# Reshaping an antibody Fv against peptide-methionine (R)-S-oxide reductase

The surface this antibody Fv covers on peptide-methionine (R)-S-oxide reductase is mostly loops and strands, rich in acidic side chains, with a partly hydrophobic patch among them. Every structure here is a prediction, and every binding outcome is computed from those structures, not measured.

Target sequence: MSETDERDPSELTDEEWRERLSEEEYRVLRESGTEAKFSGEYVDHHPDDGEYRCRACGTVLFEAETKYESGCGWPAFYAAEEDSVTTTIDTSHGMRRTEVRCANCDSHLGHVFDDGPEPTGKRFCINSVAMEYDEE

Starting design: VH: QVQLQQPGSELVRPGASVKLSCKASGYDNTYAAIHWVKQRPGQGLEWIGNIYIVYRLPNYNEKFKRKATLTVDTSSNTAYMELSSLTSEDSAVYFCTVSFTMYWGQGTSVTVSS VL: DVVMTQTPLSLPVSLGDQASISCRSSQSFRYNNGNTELHWYLQKPGQSPKLLIYKVSNRASGVPDRFSGSGSGTDFTLKISRVEAEDLGVYFCSQYRRRKTTFGGGTKLEIK

Predicted complex (target, then binder):
């Protein structure tokens, strides 16, 4: 039987998210956690093509060609896909950072900084567990 | 409510350039992109390219890469397309759109006439 | 590059008829309809395209329920269950993938 639940992700309850996500995925995506530095599946993942989708809802977030090696310990991208993310100010941990969330399901993804490379100057520093790579 | 304001028409000479504007309002995603679309009289729609407002990062259809230059003024939320070396084949209506071409401006009619 | 092939090019109808317009992509979409940027528009003479259906099957605000979209993979369909005079014009599909947008060639819906 195909799982074809096409409900708007914003309509899912916390319990439904816990059923769909692993504990670590839930902690990061729904509880704004951060995976350990250098631990993520996509830190050393440098495909020529493809896209990274929100692990929670499947929205395309980043194209592979925007991924670069930043040395920061998390996957880094210099541009998000159009309308794919939103941002808010995050003052947690005594820091003032710009949090990045999925625009479709409002899951936590990571942070964006202004110290990135050309052409955008942006560094989207994103938890690997928040993403699913699709080579197609 | 999303609105994209474009001037109605431009009359230009062959070989010249023209700069078209598209002012966006009511659309509040920081990472929005403005798309440009060409339509010649009685013809279909051709995607020219897009530009992210915040990044100022253009992306072009290869067919238009040497014809169009996309820029943006982030402070006024206005995108611009400059068309160069105009010929009669550039006579068309040029639309701007936002949100994966879901919202459309009314278009600017460009007439290239000797 | 993705090619969108739209059929028929011209669709003559009588008012009250059902109409069906096809849009076929040269490359398959792998995700469910809610994640597929496949849209339908109606353009009347002298006007910009107006959104009818977004993401395969979702009606835009103010669009009557006689319009429906469906499809998956490479094949997508717009249906009008009962054509009215205000539905006449040229219909386009579009798709977005890999940071590029492509339009179908258009279908003119016109009176017999």
């Amino acid at each position: 039987m195909s799982e074809t639940d096409e409900r708007d992700p914003s309509e899912l309850t916390d319990e439904e998210w816990r059923e769909r996500l692993s504990e670590e995925e839930y902690r990061v995506l729904r509880e704004s956690g951060t995976e350990a530095k250098f631990s993520g599946e996509y830190v050393d993942h440098h495909p020529d093509d493809g896209e990274y989708r929100c692990r929670a809802c499947g929205t395309v977030l980043f194209e592979a060609e925007t991924k670069y090696e930043s040395g920061c310990g998390w996957p880094a991208f210099y541009a998000a896909e159009e309308d794919s993310v939103t941002t808010t100010i995050d003052t947690s941990h005594g820091m003032r950072r710009t949090e990045v969330r999925c625009a479709n399901c409002d899951s936590h993804l990571g942070h964006v900084f202004d110290d990135g490379p050309e052409p955008t100057g942006k560094r989207f520093c994103i938890n690997s567990v928040a993403m699913e790579y699709d080579e197609e | 409510q999303v609105q994209l304001q474009q001037p109605g028409s431009e009359l230009v000479r062959p070989g010249a350039s023209v700069k078209l504007s598209c002012k966006a309002s009511g659309y509040d995603n920081t990472y929005a992109a403005i798309h440009w679309v060409k339509q010649r009289p009685g013809q279909g729609l051709e995607w020219i390219g897009n530009i992210y407002i915040v990044y100022r990062l253009p992306n072009y259809n290869e067919k238009f890469k040497r014809k169009a230059t996309l820029t943006v003024d982030t402070s006024s939320n206005t995108a611009y397309m400059e068309l160069s070396s105009l010929t009669s084949e550039d006579s068309a209506v040029y639309f701007c759109t936002v949100s994966f071409t879901m919202y459309w401006g009314q278009g600017t009619s460009v007439t290239v006439s000797s | 590059d993705v090619v969108m092939t739209q059929t028929p090019l011209s669709l003559p109808v009588s008012l009250g008829d059902q109409a069906s317009i096809s849009c076929r992509s040269s490359q398959s979409f792998r995700y469910n309809n809610g994640n597929t940027e496949l849209h339908w528009y109606l353009q009347k003479p002298g006007q910009s395209p107006k959104l009818l259906i977004y993401k395969v099957s979702n009606r835009a605000s103010g669009v009557p329920d006689r319009f429906s979209g469906s499809g998956s993979g490479t094949d997508f369909t717009l249906k009008i269950s009962r054509v009215e005079a205000e539905d006449l014009g040229v219909y386009f599909c579009s798709q977005y993938r890999r940071r590029k947008t492509t339009f179908g060639g258009g279908t003119k819906l016109e009176i017999k």

Numbering runs sequentially along each chain. Binder residues are marked VH or VL, and each step tests a replacement against the current lead, initially the starting design.

## Step 1: VL R98Y

VL Arg98, in CDR-L3, forms a salt bridge with target Asp49 and a hydrogen bond to the backbone of target Glu136. What happens with tyrosine here?

Result: The replacement is computed to be strongly unfavorable, and arginine stays. No reliable pose emerges, probably because a neutral ring cannot supply the positive charge this acidic site favors.

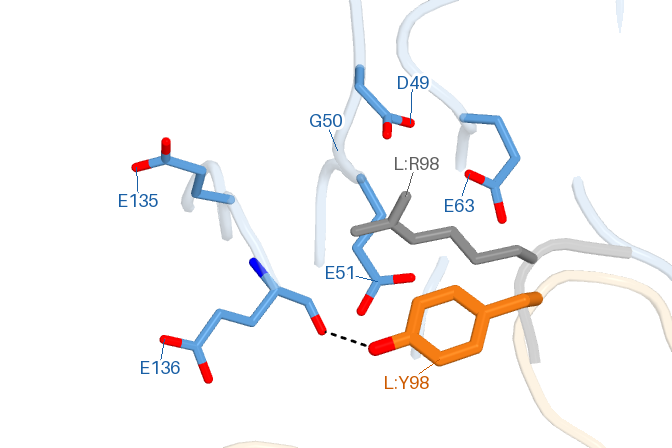
VL R98Y near target Asp49, Glu51, Glu63 and Glu136, with the old side chain gray, the new one orange and target residues blue. In every panel, a dashed line is a polar contact in that particular model; some don't hold up in repeat predictions, and the text doesn't count them.

## Step 2: VH Y27D

VH Tyr27, in CDR-H1, has no consistent contact with the target. How does aspartate compare?

Result: It is computed to be highly unfavorable and is dropped. The complex cannot be placed with confidence. The contacts do not explain this, though the tyrosine may support the loop, or the added charge may clash with the acidic surface.

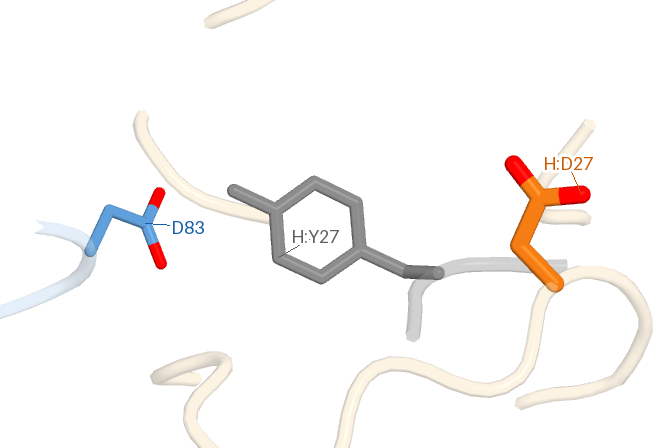
VH Y27D laid onto the earlier pose, with target Asp83.

## Step 3: VH Y52E

VH Tyr52, in CDR-H2, rests against target Glu81 and Glu82 and hydrogen-bonds to the latter's backbone. What does glutamate do here?

Result: The change is computed to be very unfavorable, so the current lead stands. The model finds no dependable pose, and repulsion from the two target glutamates is the likely cause.

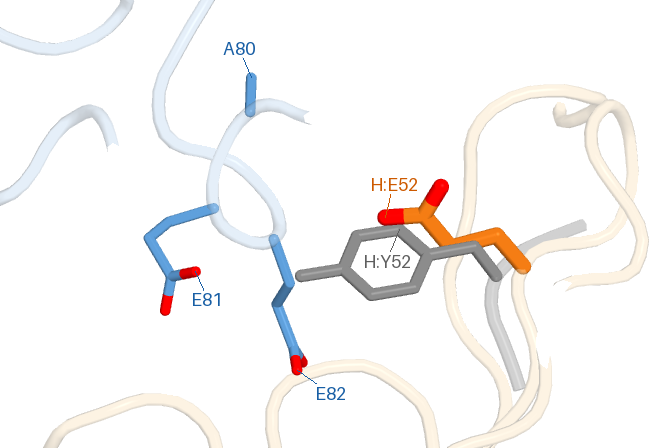
VH Y52E laid onto the earlier pose, with target Ala80, Glu81 and Glu82.

## Step 4: VH L57V

VH Leu57, also in CDR-H2, leans on target Pro119. How does the shorter valine fare?

Result: Valine is computed to be favorable and joins the current lead. It keeps the proline contact, while VL Arg98 gains one with target Gly50. A compact side chain may let the Fv settle better, but the contacts barely distinguish the two.

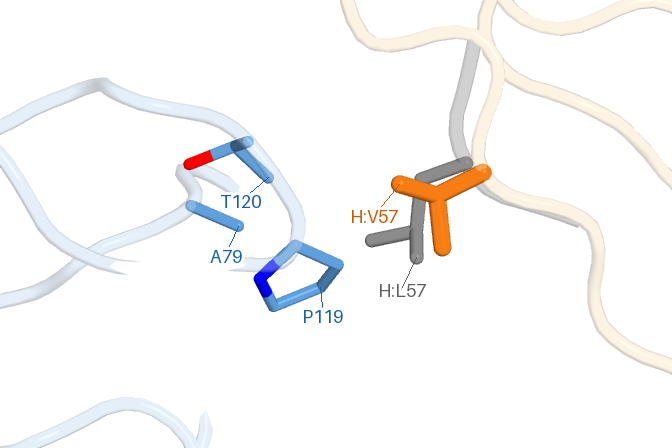
VH L57V with target Ala79, Pro119 and Thr120.

## Step 5: VH Y55W

VH Tyr55, in CDR-H2, lies against target Ala79, Thr120, Lys122 and Phe124 and hydrogen-bonds to the backbone of target Ala80. What comes of a larger ring?

Result: Tryptophan is computed to be strongly unfavorable and is discarded. The pose becomes uncertain, which suggests the fused rings are too bulky for this patch.

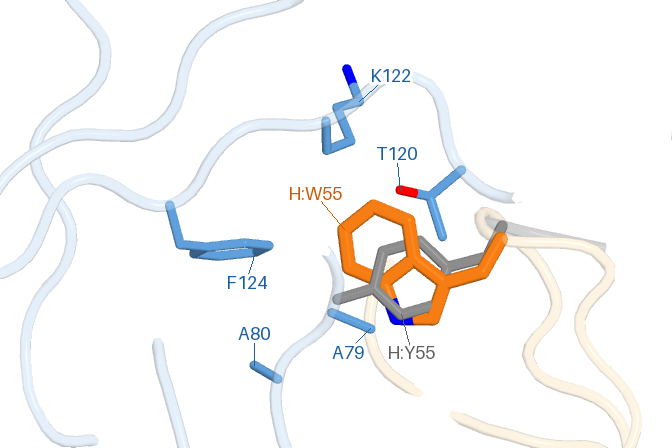
VH Y55W with target Ala79, Ala80, Thr120, Lys122 and Phe124.

## Step 6: VH Y52M

VH Tyr52 touches target Glu81 and Glu82, with a hydrogen bond to the backbone of the latter. What does methionine make of this spot?

Result: This replacement is computed to be favorable and is carried forward. VH Met52 touches only target Glu82. VH Ser99 gains a hydrogen bond to that glutamate as VH Phe100 loses hold of it, and VH Asn29 trades packing for a hydrogen bond with target Asp83. A flexible, neutral chain plausibly fits here without the repulsion glutamate would bring.

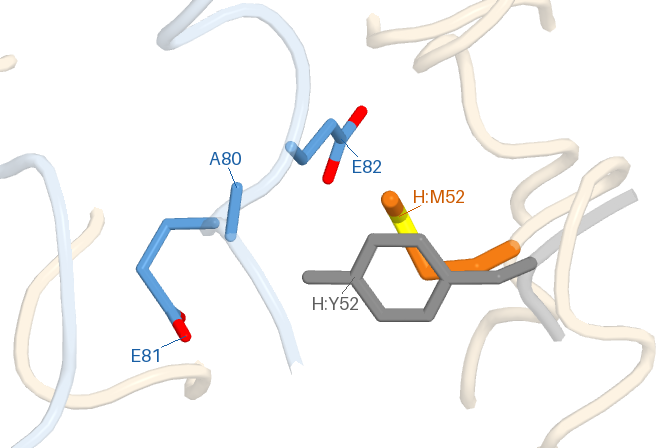
VH Y52M with target Ala80, Glu81 and Glu82.

## Step 7: VH Y55T

VH Tyr55 covers target Ala79, Thr120, Lys122 and Phe124 and bonds to the backbone of target Ala80. How does threonine, small but still bearing a hydroxyl, compare?

Result: It is computed to be unfavorable by a wide margin, and tyrosine remains. No trustworthy pose is found. Threonine is probably too short to fill the ring's space.

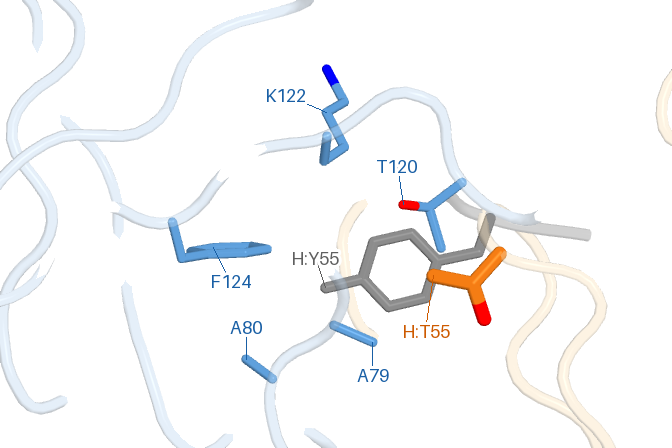
VH Y55T with target Ala79, Ala80, Thr120, Lys122 and Phe124.

## Step 8: VH F100K

In the current lead, VH Phe100 of CDR-H3 makes no lasting target contact. What changes with lysine?

Result: Lysine is computed to be favorable and enters the current lead. It packs against target Glu82 and hydrogen-bonds to it through its own backbone. VH Asn29 and VL Asn32 gain hydrogen bonds to the backbones of target Val85 and Asp5, respectively, while VH Ser99 and Asn29 lose their earlier ones. Positive charge likely suits the acidic loop, although no salt bridge appears.

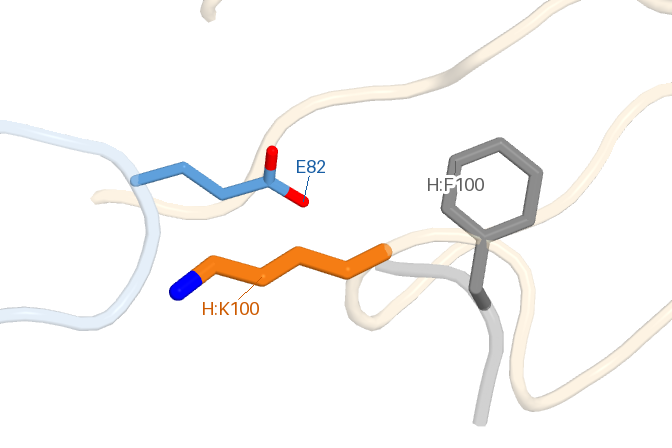
VH F100K with target Glu82.

## Step 9: VH Y55F

VH Tyr55 now contacts target Ala79 and Thr120 and still hydrogen-bonds to the backbone of target Ala80. What follows from removing its hydroxyl?

Result: The effect is computed to be about neutral, so tyrosine is kept. Phenylalanine gives up the hydrogen bond but adds packing with target Ala80, Lys122 and Phe124. Given the tryptophan and threonine results, ring size seems to matter more than the hydroxyl.

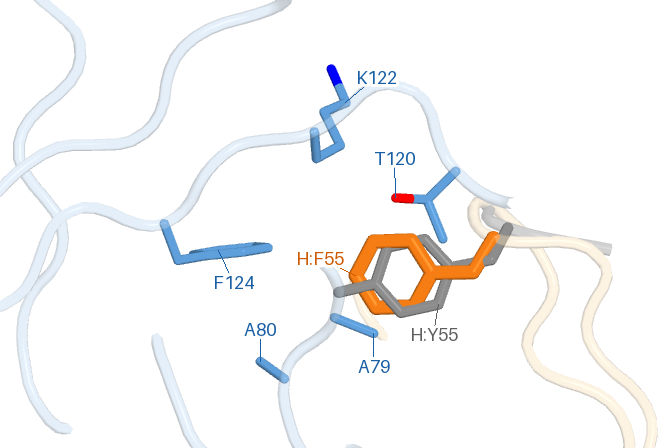
VH Y55F with target Ala79, Ala80, Thr120, Lys122 and Phe124.

## Step 10: VL R98D

VL Arg98 now forms salt bridges with target Asp49, Glu51 and Glu63 and touches target Gly50. What does reversing its charge do?

Result: Aspartate is computed to be unfavorable and is set aside. It sits close to target Glu51 and Glu63, apparently turning attraction into repulsion.

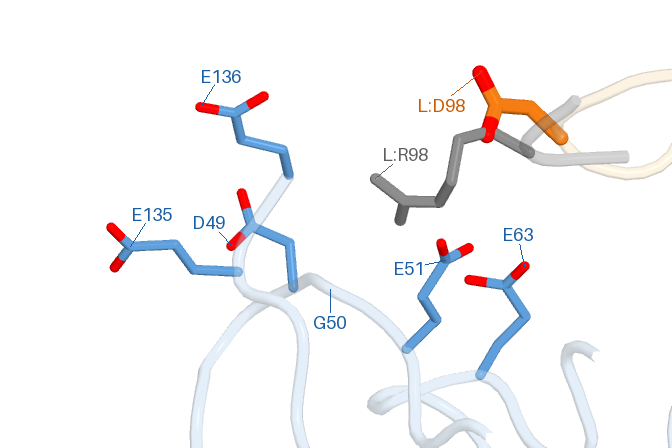
VL R98D with target Asp49, Gly50, Glu51 and Glu63.

## Step 11: VL R30Q

VL Arg30, in CDR-L1, makes a salt bridge with target Asp134 and lies against target Glu136. How does neutral glutamine fare?

Result: The swap is computed to be unfavorable, leaving arginine in place. Glutamine holds no stable contact, and neighboring VL Asn32 and Asn33 lose their hydrogen bonds to target Asp5 and Glu6. New contacts from VL Tyr31 and Asn32 do not compensate, which suggests the salt bridge anchors this loop.

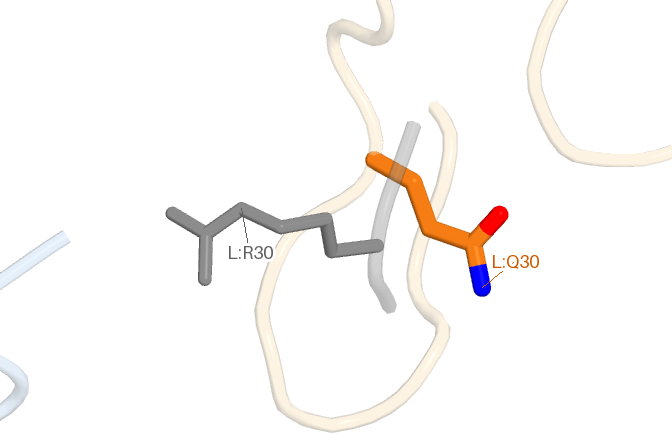
VL R30Q, with the earlier binder laid onto the new pose and no target residues drawn.

## Step 12: VL R98K

VL Arg98 pairs with target Asp49, Glu51 and Glu63. How does another basic side chain compare?

Result: Lysine is computed to be roughly equivalent, and the current lead is unchanged. It hydrogen-bonds to the backbone of target Glu136 and shows none of the salt bridges. Since tyrosine and aspartate both lose ground, positive charge may count for more than exact pairing.

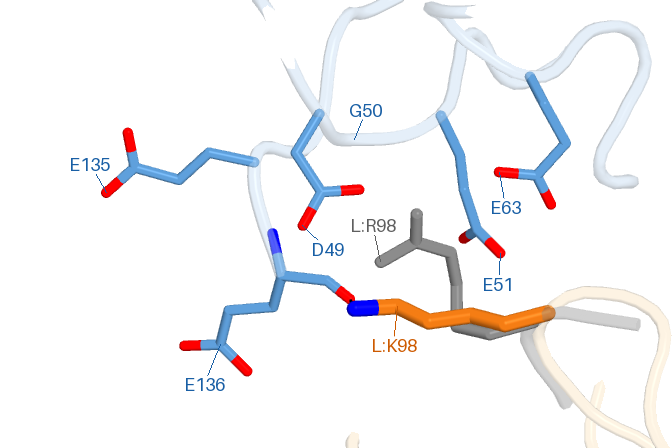
VL R98K with target Asp49, Glu51, Glu63 and Glu136.

## Step 13: VL Y31W

VL Tyr31, in CDR-L1, packs against target Arg53 and hydrogen-bonds to both it and target Asp134. What does tryptophan do here?

Result: The replacement is computed to make little difference and is not adopted. Tryptophan keeps the packing and the bond to target Asp134, losing only the bond to target Arg53. Either ring appears to serve.

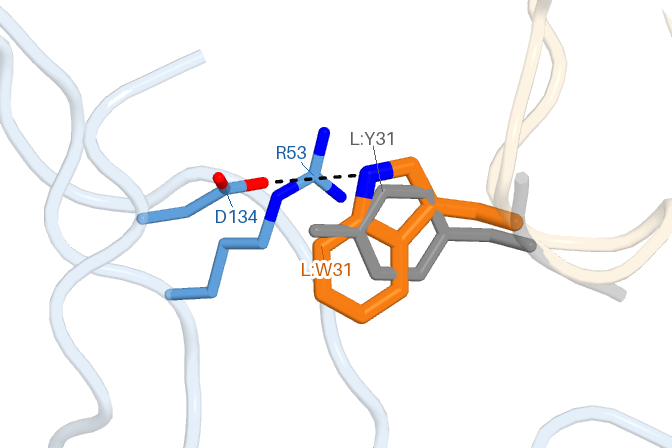
VL Y31W with target Arg53 and Asp134.

## Step 14: VL N35L

VL Asn35, in CDR-L1, hydrogen-bonds to the backbone at target Cys57 and Thr59 and touches target Gly58. What happens with nonpolar leucine?

Result: Leucine is computed to be essentially neutral, and asparagine stays. Only its contact with target Gly58 survives, and VL Asn33 loses a hydrogen bond to target Glu6. These bonds seem to add little on balance.

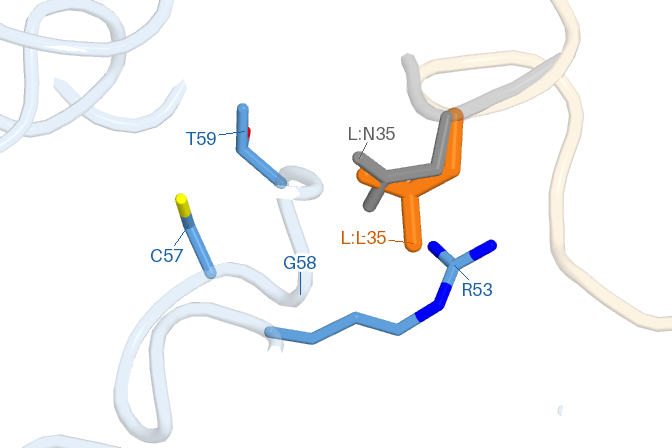
VL N35L with target Arg53, Cys57, Gly58 and Thr59.

## The design with VH Y52M/L57V/F100K

The best design overall carries VH Y52M/L57V/F100K and the original VL. It is computed to be far more favorable than the start, with a confidently modelled interface.

Final design: VH: QVQLQQPGSELVRPGASVKLSCKASGYDNTYAAIHWVKQRPGQGLEWIGNIMIVYRVPNYNEKFKRKATLTVDTSSNTAYMELSSLTSEDSAVYFCTVSKTMYWGQGTSVTVSS VL: DVVMTQTPLSLPVSLGDQASISCRSSQSFRYNNGNTELHWYLQKPGQSPKLLIYKVSNRASGVPDRFSGSGSGTDFTLKISRVEAEDLGVYFCSQYRRRKTTFGGGTKLEIK

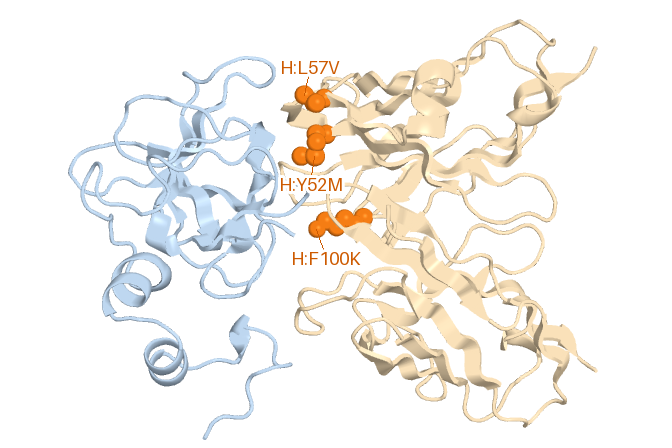
The whole final complex, with the target pale blue, the binder pale orange and side chains that differ from the start as orange spheres.

## What this target wants from a binder

The predictions favor positive charge facing the acidic patches: arginine or lysine at VL 98 near target Asp49, Glu51 and Glu63, arginine at VL 30 for target Asp134, and lysine at VH 100 beside target Glu82.

On the VH side they also favor methionine at 52, valine at 57 against target Pro119, and a single aromatic ring at 55 near target Ala79 and Thr120. VL 31 accepts tyrosine or tryptophan, and VL 35 asparagine or leucine. VH Tyr31, VH His35 and VL Arg99 contact the target in both the starting and final models but are untested.

The predictions argue against acidic residues at VH 27, VH 52 and VL 98, against removing the charge at VL 30 or VL 98, and against a much larger or smaller side chain at VH 55.